Reading a Mixed Surface: Mutations in a Minibinder Against a DUF5680 Domain

The target is a DUF5680 domain-containing protein from the Patescibacteria group. The site poses a mixed chemical problem. One part is a helical surface where Y87, P88 and M91 offer greasy and aromatic contacts; beside it lie a polar turn around G21 and D22 and a strand region carrying R28 and T34. Charged K26, E53, K83 and E92 are scattered between them. A binder must bury nonpolar side chains without stranding polar or charged groups. All structures and outcomes here are a prediction model's output, and no experiment has tested them.

Target sequence: MELDALRQFILGASRATYASGDASIKERQPDNSTTIRFEQGEFRYHDNYFGGEPYGGREVVFHNDKPVWMMVYYGLVDAGVPKQDVYPFLMESLSQATLDMPYRGPADYRRGDYRYENLLEGDLDSFSGIEKIFRDKECIYEARYMGGLIDQ

The starting binder is an 81-residue minibinder made of helices. In its modeled complex, helix 3 supplies most of the contacts, with helices 2 and 4 and a loop at D46 adding others.

Starting binder sequence: GGFKDLSEEEKAEVIEKAREIIEKLENGEEIDVEEQAEVYAAITGDPDDKYWALAEAKLSKTNPEFKENMIKALKKFLAAQ

Here is the predicted structure of the unmutated complex.
């Protein structure tokens, strides 16, 4: 498996799911979780999560039906913050991801009074990070994530 | 939940609103984002999706990629009906 191909697929899957606006790919499960699937070439993506706010779940990438990579995550909006103000900016920020940082959103992104920050440690093989949204100087949203390669 | 559990009259109403939303998005006309989000959430059947559906609806008004993808998703839904 080529790591550059895996990296490209991870970015493509993110854009095909959260950055796409395509809700028709979501499948509600009997345990009240939601799954999202995406395939391209020899790669397959499976995301399963609970909730809309707060939310948490995990993504797994398969190469030729073997699990090769995963990421777990949990995110929430701070108490008292209007949630409808946060998630549009979060989605916009996630859509700005690039190949060099395909986990969640870019390191920094700004629009008006809102700033998205993503502090990544590690990379494809083993990583963790925290993303935050600020309105002016106030942190109004946070998610934590971690993951890496499986059976390599 | 979701579209398949709606009455036939409710299904017809969702289908008609989906067509109307597609036309408005293609023509650049104003859309009530809460109504757009309600139709979109009804298609998925996920009651936890309300904030994300609203985010998708709001972004479709200002981001060409989100707009194009929402139109595709609504058309795919209609083609399956």
């Amino acid at each position: 498996m080529e790591l550059d191909a895996l990296r490209q697929f991870i970015l493509g899957a993110s854009r095909a799911t959260y950055a796409s606006g395509d809700a028709s790919i979501k499948e509600r499960q009997p345990d009240n979780s939601t799954t999202i699937r995406f395939e391209q070439g020899e790669f397959r993506y499976h995301d399963n999560y609970f909730g809309g706010e707060p939310y948490g779940g995990r993504e797994v990438v398969f190469h030729n039906d073997k699990p090769v990579w995963m990421m777990v995550y949990y995110g929430l909006v701070d108490a008292g913050v209007p949630k409808q103000d946060v998630y549009p900016f979060l989605m916009e920020s996630l859509s700005q991801a690039t190949l060099d940082m395909p986990y969640r959103g870019p390191a920094d992104y700004r629009r008006g009074d809102y700033r998205y920050e993503n502090l990544l440690e590690g990379d494809l093989d083993s990583f963790s990070g925290i993303e935050k949204i600020f309105r002016d100087k106030e942190c109004i949203y946070e998610a934590r994530y971690m993951g890496g390669l499986i059976d390599q | 939940g979701g579209f398949k559990d709606l009455s036939e009259e409710e299904k017809a109403e969702v289908i008609e609103k989906a067509r109307e939303i597609i036309e408005k998005l293609e023509n650049g006309e104003e859309i009530d984002v809460e109504e757009q989000a309600e139709v979109y959430a009804a298609i998925t059947g996920d009651p936890d999706d309300k904030y994300w559906a609203l985010a998708e609806a709001k972004l479709s008004k200002t981001n060409p990629e989100f707009k194009e993808n929402m139109i595709k998703a609504l058309k795919k839904f209609l083609a399956a009906q």

Each round below is compared with the reference, the best design up to that point.

1. Round 1 tested A55R. Modeling suggested that, upon A55R, the binder lost affinity for the target. A55 sits on helix 3, where its small side chain touched the target's Y87, P88 and M91. With arginine there, the model gave no dependable placement, so no new contacts can be read. A likely reason is that a long, charged side chain suits neither the space nor the largely nonpolar surroundings. The reference was unchanged.

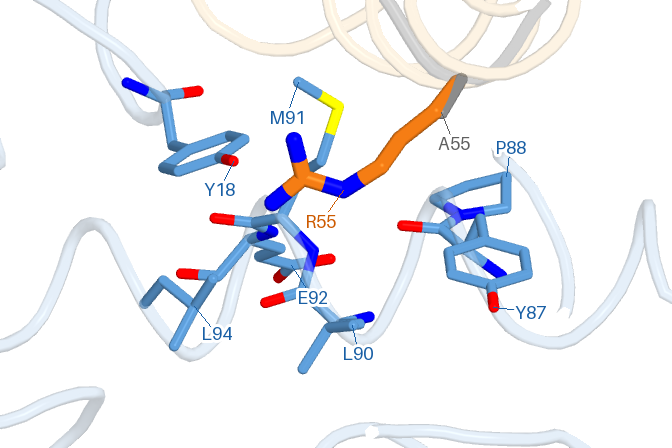
A55R, with the old side chain in gray, the new one in orange and target residues including Y87, P88 and M91 in blue, laid onto the earlier design's pose. Here and below, any dashes link polar atoms that lie close in one sampled model; the text goes by what most predictions agree on, which may be fewer bonds.

2. Round 2 tested D46K + N69Q. Binding by the D46K + N69Q variant was predicted to trail that of the reference. In the reference, D46, on a loop, formed a salt bridge with the target's R28 and a hydrogen bond to T34, while N69, on helix 4, hydrogen-bonded to the backbone of S20. The variant's interface could not be modeled reliably. Lysine would put a positive charge near R28, a plausible source of repulsion, but the pair cannot show how much each mutation contributed. The reference stayed in place.

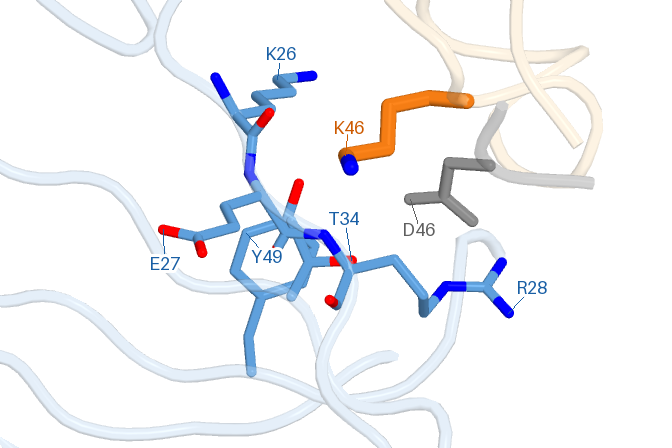
D46K, near the target's R28 and T34.

3. Round 3 tested Y51F. Mutant Y51F; the target binding was predicted to be diminished. Y51, on helix 3, lay against the target's E53, K83 and Y87. Phenylalanine keeps the aromatic ring and loses only the hydroxyl, yet the model no longer settled on a trustworthy arrangement. The hydroxyl's polarity may help beside the charged E53 and K83, though the reference contacts included no hydrogen bond from Y51. The design was not carried forward.

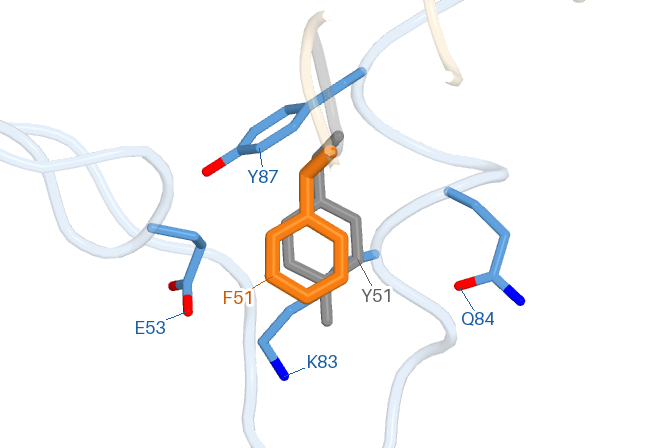
Y51F, beside the target's E53, K83 and Y87.

4. Round 4 tested L59V + N69D. Modeling suggested that, upon L59V + N69D, the binder lost affinity for the target. L59, on helix 3, covered the target's M91 and E92; N69, on helix 4, again contributed its hydrogen bond to the backbone of S20. Neither replacement could be placed with confidence. Valine is shorter than leucine and may fill the space by M91 less well, while aspartate adds a negative charge; the two effects cannot be separated here. The reference held.

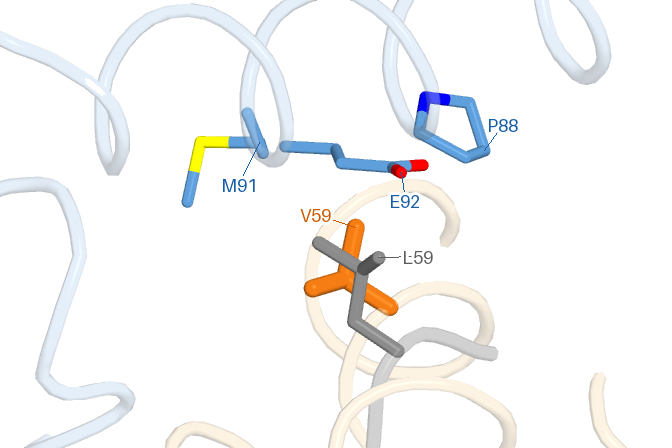
L59V, near the target's P88, M91 and E92.

5. Round 5 tested V39I. Binding by the V39I variant was predicted to resemble that of the reference. V39 is on helix 2 and had no steady contact with the target, and neither did the isoleucine. A few contacts elsewhere disappeared: Y40 with G21, F66 with A19, and A73 with D22. The near-tie fits a modest change in size, between two nonpolar residues, away from the interface. With no clear gain, the reference was kept.

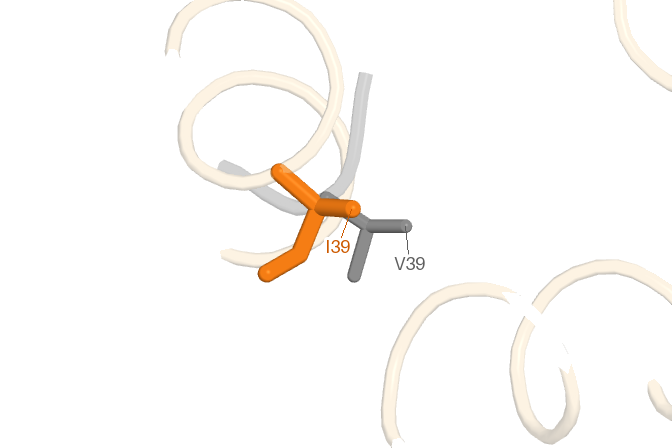
V39I, a position with no target residue close enough to be drawn.

6. Round 6 tested D46W + W52L. Mutant D46W + W52L; the target binding was predicted to be diminished. The loop residue D46 had paired with the target's R28 and T34. W52, on helix 3, had made a broad set of contacts with G52, Y55, Y87, L90 and M91, plus a hydrogen bond to the backbone of G52. No reliable pose emerged for the variant. Leucine is smaller than tryptophan and cannot hydrogen-bond through its side chain, while tryptophan at 46 gives up a charge beside R28. Either change could have hurt, and the reference remained.

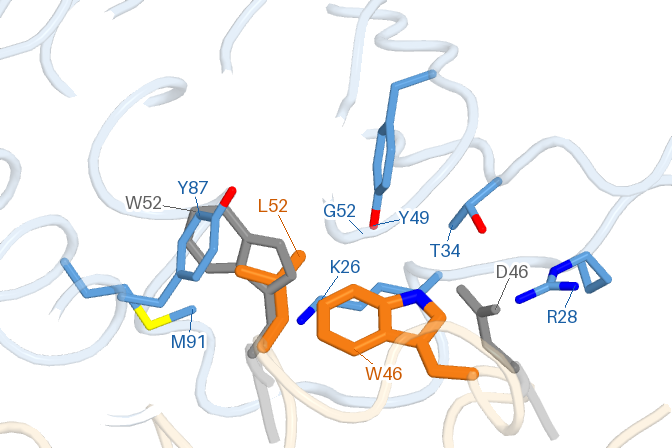
D46W and W52L, with the target's R28, T34, Y87 and M91 among the residues drawn.

7. Round 7 tested E56F. Modeling suggested that, upon E56F, the binder gained affinity for the target. Position 56, on helix 3, faced the target's G21 and M91 both before and after the mutation. What changed was the chemistry: a charged side chain gave way to an aromatic, nonpolar one, probably a better partner for M91. Elsewhere, Y40 gained a hydrogen bond to D22 and D48 a salt bridge with R28, while Y51 lost its contact with E53. E56F was carried forward as the new reference.

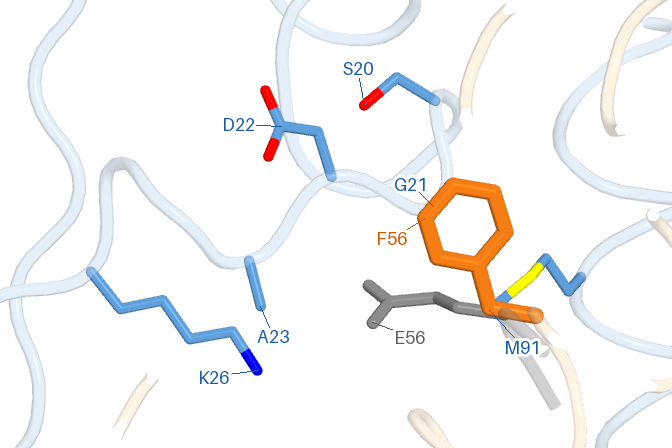
E56F, facing the target's G21 and M91.

8. Round 8 tested W52K. Binding by the W52K variant was predicted to trail far behind that of the reference. In the new reference, W52 on helix 3 rested against the target's L90 and M91. With lysine, the model lost any firm view of the interface. Exchanging a large aromatic side chain for a flexible charged one likely removes nonpolar contact that this patch rewards. The reference kept its tryptophan.

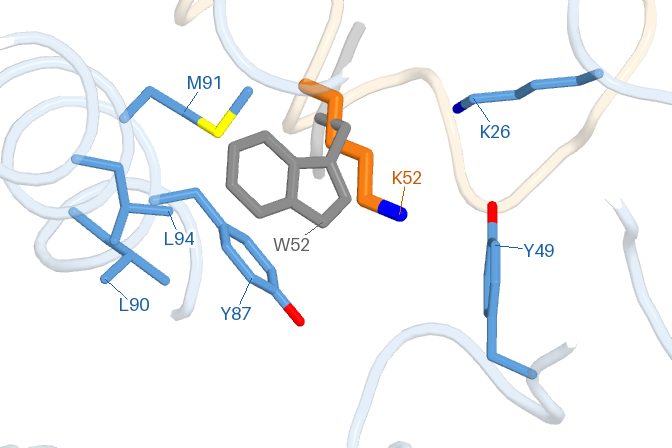
W52K, near the target's Y87, L90 and M91.

9. Round 9 tested L59I. Mutant L59I; the target binding was predicted to be strongly diminished. L59 touched the target's P88, M91 and E92 from helix 3. Isoleucine has the same atoms in a different branching pattern, yet the modeled complex became unreliable. Side-chain shape, rather than greasiness alone, may therefore matter here, although the missing pose leaves the size of the drop unexplained. Leucine stayed in the reference.

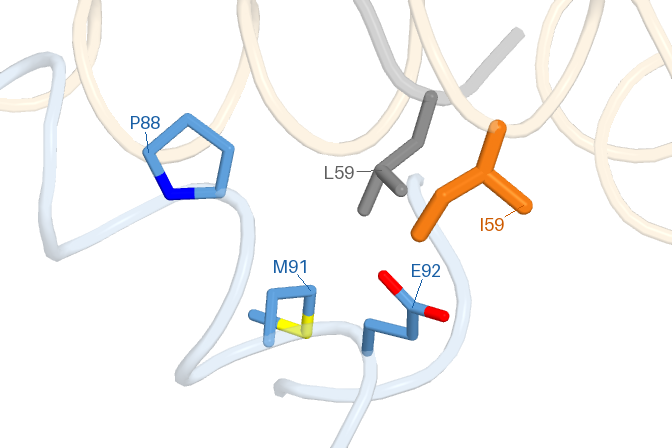
L59I, near the target's P88, M91 and E92.

10. Round 10 tested A55V. Modeling suggested that, upon A55V, the binder lost much of its affinity for the target. This is the helix 3 alanine next to the target's Y87, P88 and M91. Valine is nonpolar like alanine but bulkier, and the interface again could not be placed with confidence. Together with A55R, this suggests that little spare room exists at 55, since neither larger side chain was tolerated. The reference did not change.

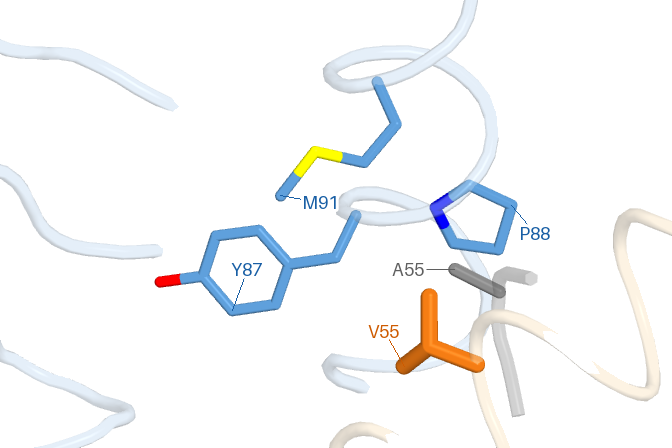
A55V, beside the target's Y87, P88 and M91.

11. Round 11 tested Y51W + F56Q. Binding by the Y51W + F56Q variant was predicted to fall far short of that of the reference. The local contacts were largely unchanged: position 51 still touched the target's K83 and Y87, and position 56 still touched G21 and M91. L54 gained contact with Q84, while Y40 lost its hydrogen bond to D22. Glutamine replaces an aromatic surface with a polar one near M91, which may have cost affinity, but the larger ring at 51 could also be responsible. The contact list alone does not explain so large a drop. Neither mutation was kept.

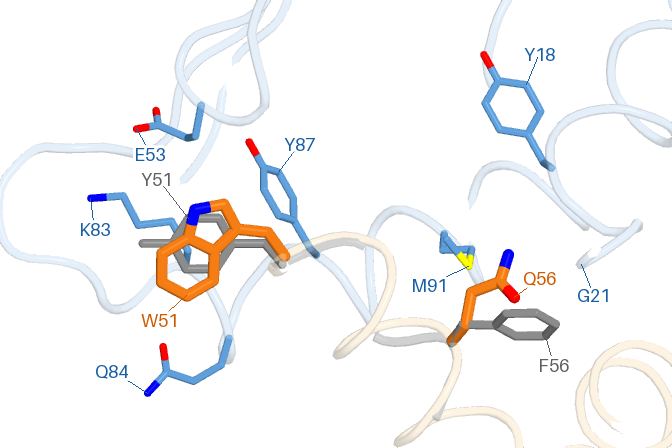
Y51W and F56Q, with the target's G21, K83, Y87 and M91 among the residues drawn.

12. Round 12 tested L59M + K76E. Mutant L59M + K76E; the target binding was predicted to be diminished. On helix 3, methionine still met the target's M91 and E92 but lost P88. On helix 4, K76 had made only a fleeting approach to S24, and glutamate made no steady contact. D46 gained a hydrogen bond to T34, and F66 a contact with G21. The lost P88 contact hints at a poorer fit at 59, but the charge reversal at 76 is an equally open explanation. The reference was retained.

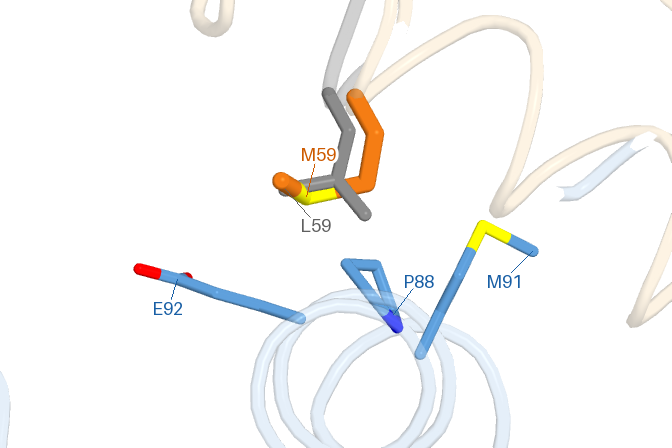
L59M, near the target's P88, M91 and E92.

13. Round 13 tested F56N. Modeling suggested that, upon F56N, the binder lost affinity for the target. Asparagine on helix 3 still reached the target's M91 but no longer G21. The D48 salt bridge with R28 and two hydrogen bonds from Y40 also vanished, while D46 gained one to T34 and I43 a contact with A23. Asparagine is smaller and polar, so it probably covers M91 less well than phenylalanine. F56 remained in the reference.

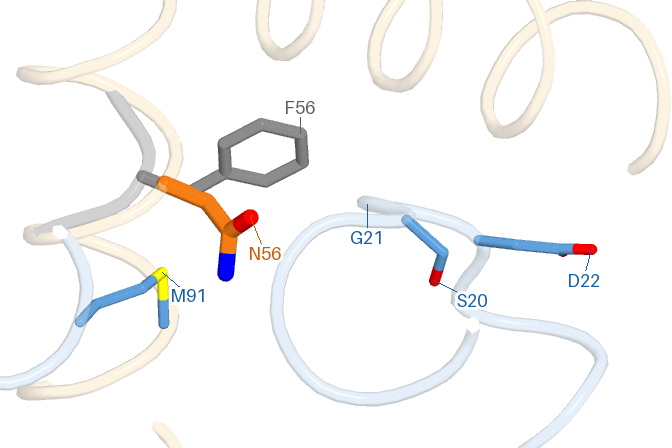
F56N, near the target's G21 and M91.

14. Round 14 tested D46N. Binding by the D46N variant was predicted to surpass that of the reference. The loop aspartate had formed a salt bridge with the target's R28; asparagine gave up that charge pair but still lay against R28 and hydrogen-bonded to T34. T44 gained contact with K26, and D49 a hydrogen bond to Y49, while Y40 lost its hydrogen bonds and D48 its salt bridge with R28. A neutral polar side chain may suit this spot by serving both neighbors without needing a charge. D46N joined E56F in the new reference.

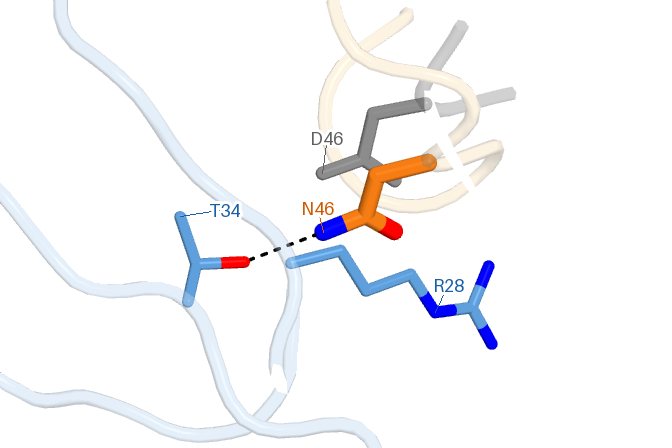
D46N, beside the target's R28 and T34.

15. Round 15 tested Y40P + A41L. Mutant Y40P + A41L; the target binding was predicted to be enhanced. Both residues are on helix 2. Y40 had touched the target's D22 and A23, whereas proline only grazed A23; position 41 had no steady contact before or after. W52 gained G21 and A23 but lost L90, Y51 regained E53, and D49 lost its links to K26 and Y49. Proline often disturbs helices, so the gain is not obvious from its chemistry. The W52 shift may have helped, but neither mutation can be credited alone. Both were carried forward.

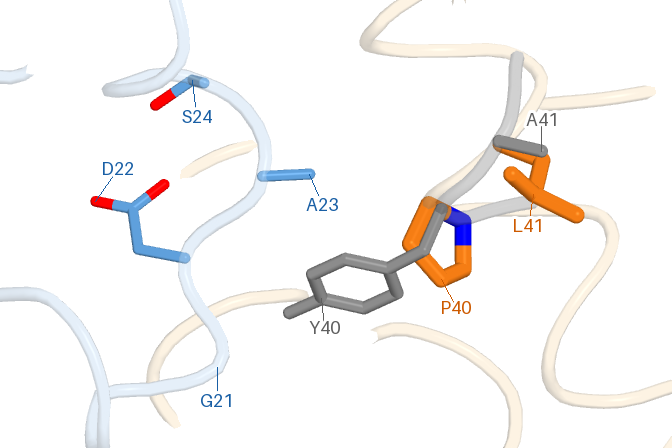
Y40P and A41L, near the target's G21, D22 and A23.

16. Round 16 tested K50Y. Modeling suggested that, upon K50Y, the binder retained its affinity for the target. Position 50, on helix 3, had no steady target contact as lysine or as tyrosine. D49 regained its salt bridge with K26, while Y51 lost E53, A55 lost M91 and K58 lost P88. A side chain that does not meet the target would be expected to have little direct effect. The reference was kept.

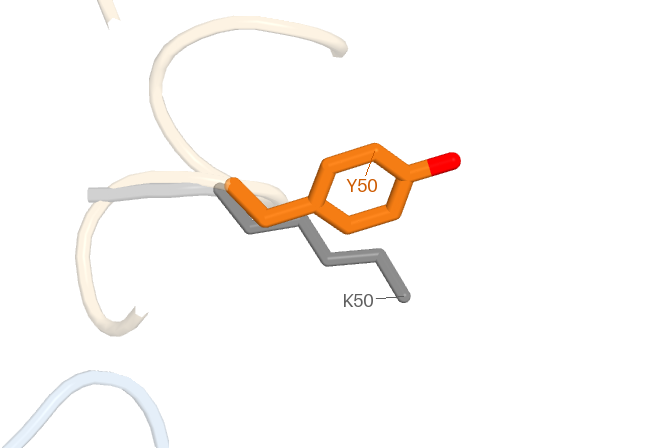
K50Y, a position with no target residue close enough to be drawn.

The best design overall was therefore the one from round 15, carrying E56F + D46N + Y40P + A41L. It was predicted to bind far better than the starting binder, with a confidently modeled interface.

Final binder sequence: GGFKDLSEEEKAEVIEKAREIIEKLENGEEIDVEEQAEVPLAITGNPDDKYWALAFAKLSKTNPEFKENMIKALKKFLAAQ

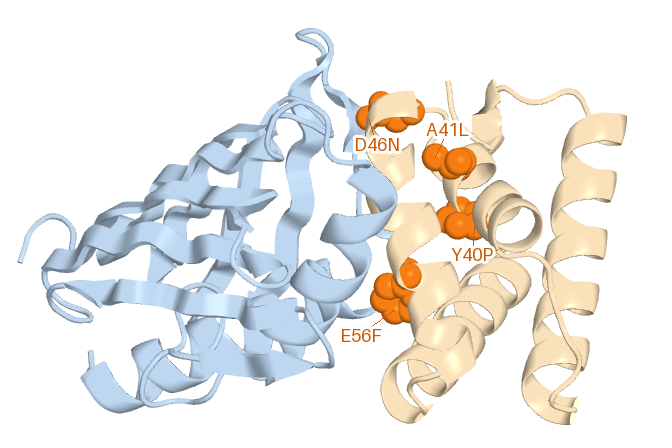
The whole final complex, with the target in pale blue, the binder in pale orange and the mutated side chains as orange spheres.

What does this target want from a binder? The predictions favor a helix 3 that covers Y87, P88 and M91 with closely fitted side chains. Position 55 should stay small: alanine was favored over both arginine and valine. Position 59 favors leucine; isoleucine alone fared far worse, and valine and methionine also trailed, though each came with a second mutation. Position 56 favors phenylalanine over glutamate and asparagine. Position 52 favors tryptophan over lysine, and position 51 favors tyrosine over phenylalanine; the evidence against leucine at 52 and tryptophan at 51 comes only from pairs.

Around the rim, polarity matters more. At 46, asparagine was favored over aspartate near R28 and T34, while lysine and tryptophan failed only in combinations. N69, which hydrogen-bonds to the target's backbone, is sensibly kept, as is K76, which forms a salt bridge with D22 in the final model, but neither was tested alone. Y40P + A41L is best treated as a unit. Positions 39 and 50 tolerated the one change tried at each. The main things to avoid are bulk at 55, altered side-chain shape at 59, and charged or small polar replacements where aromatic residues cover M91.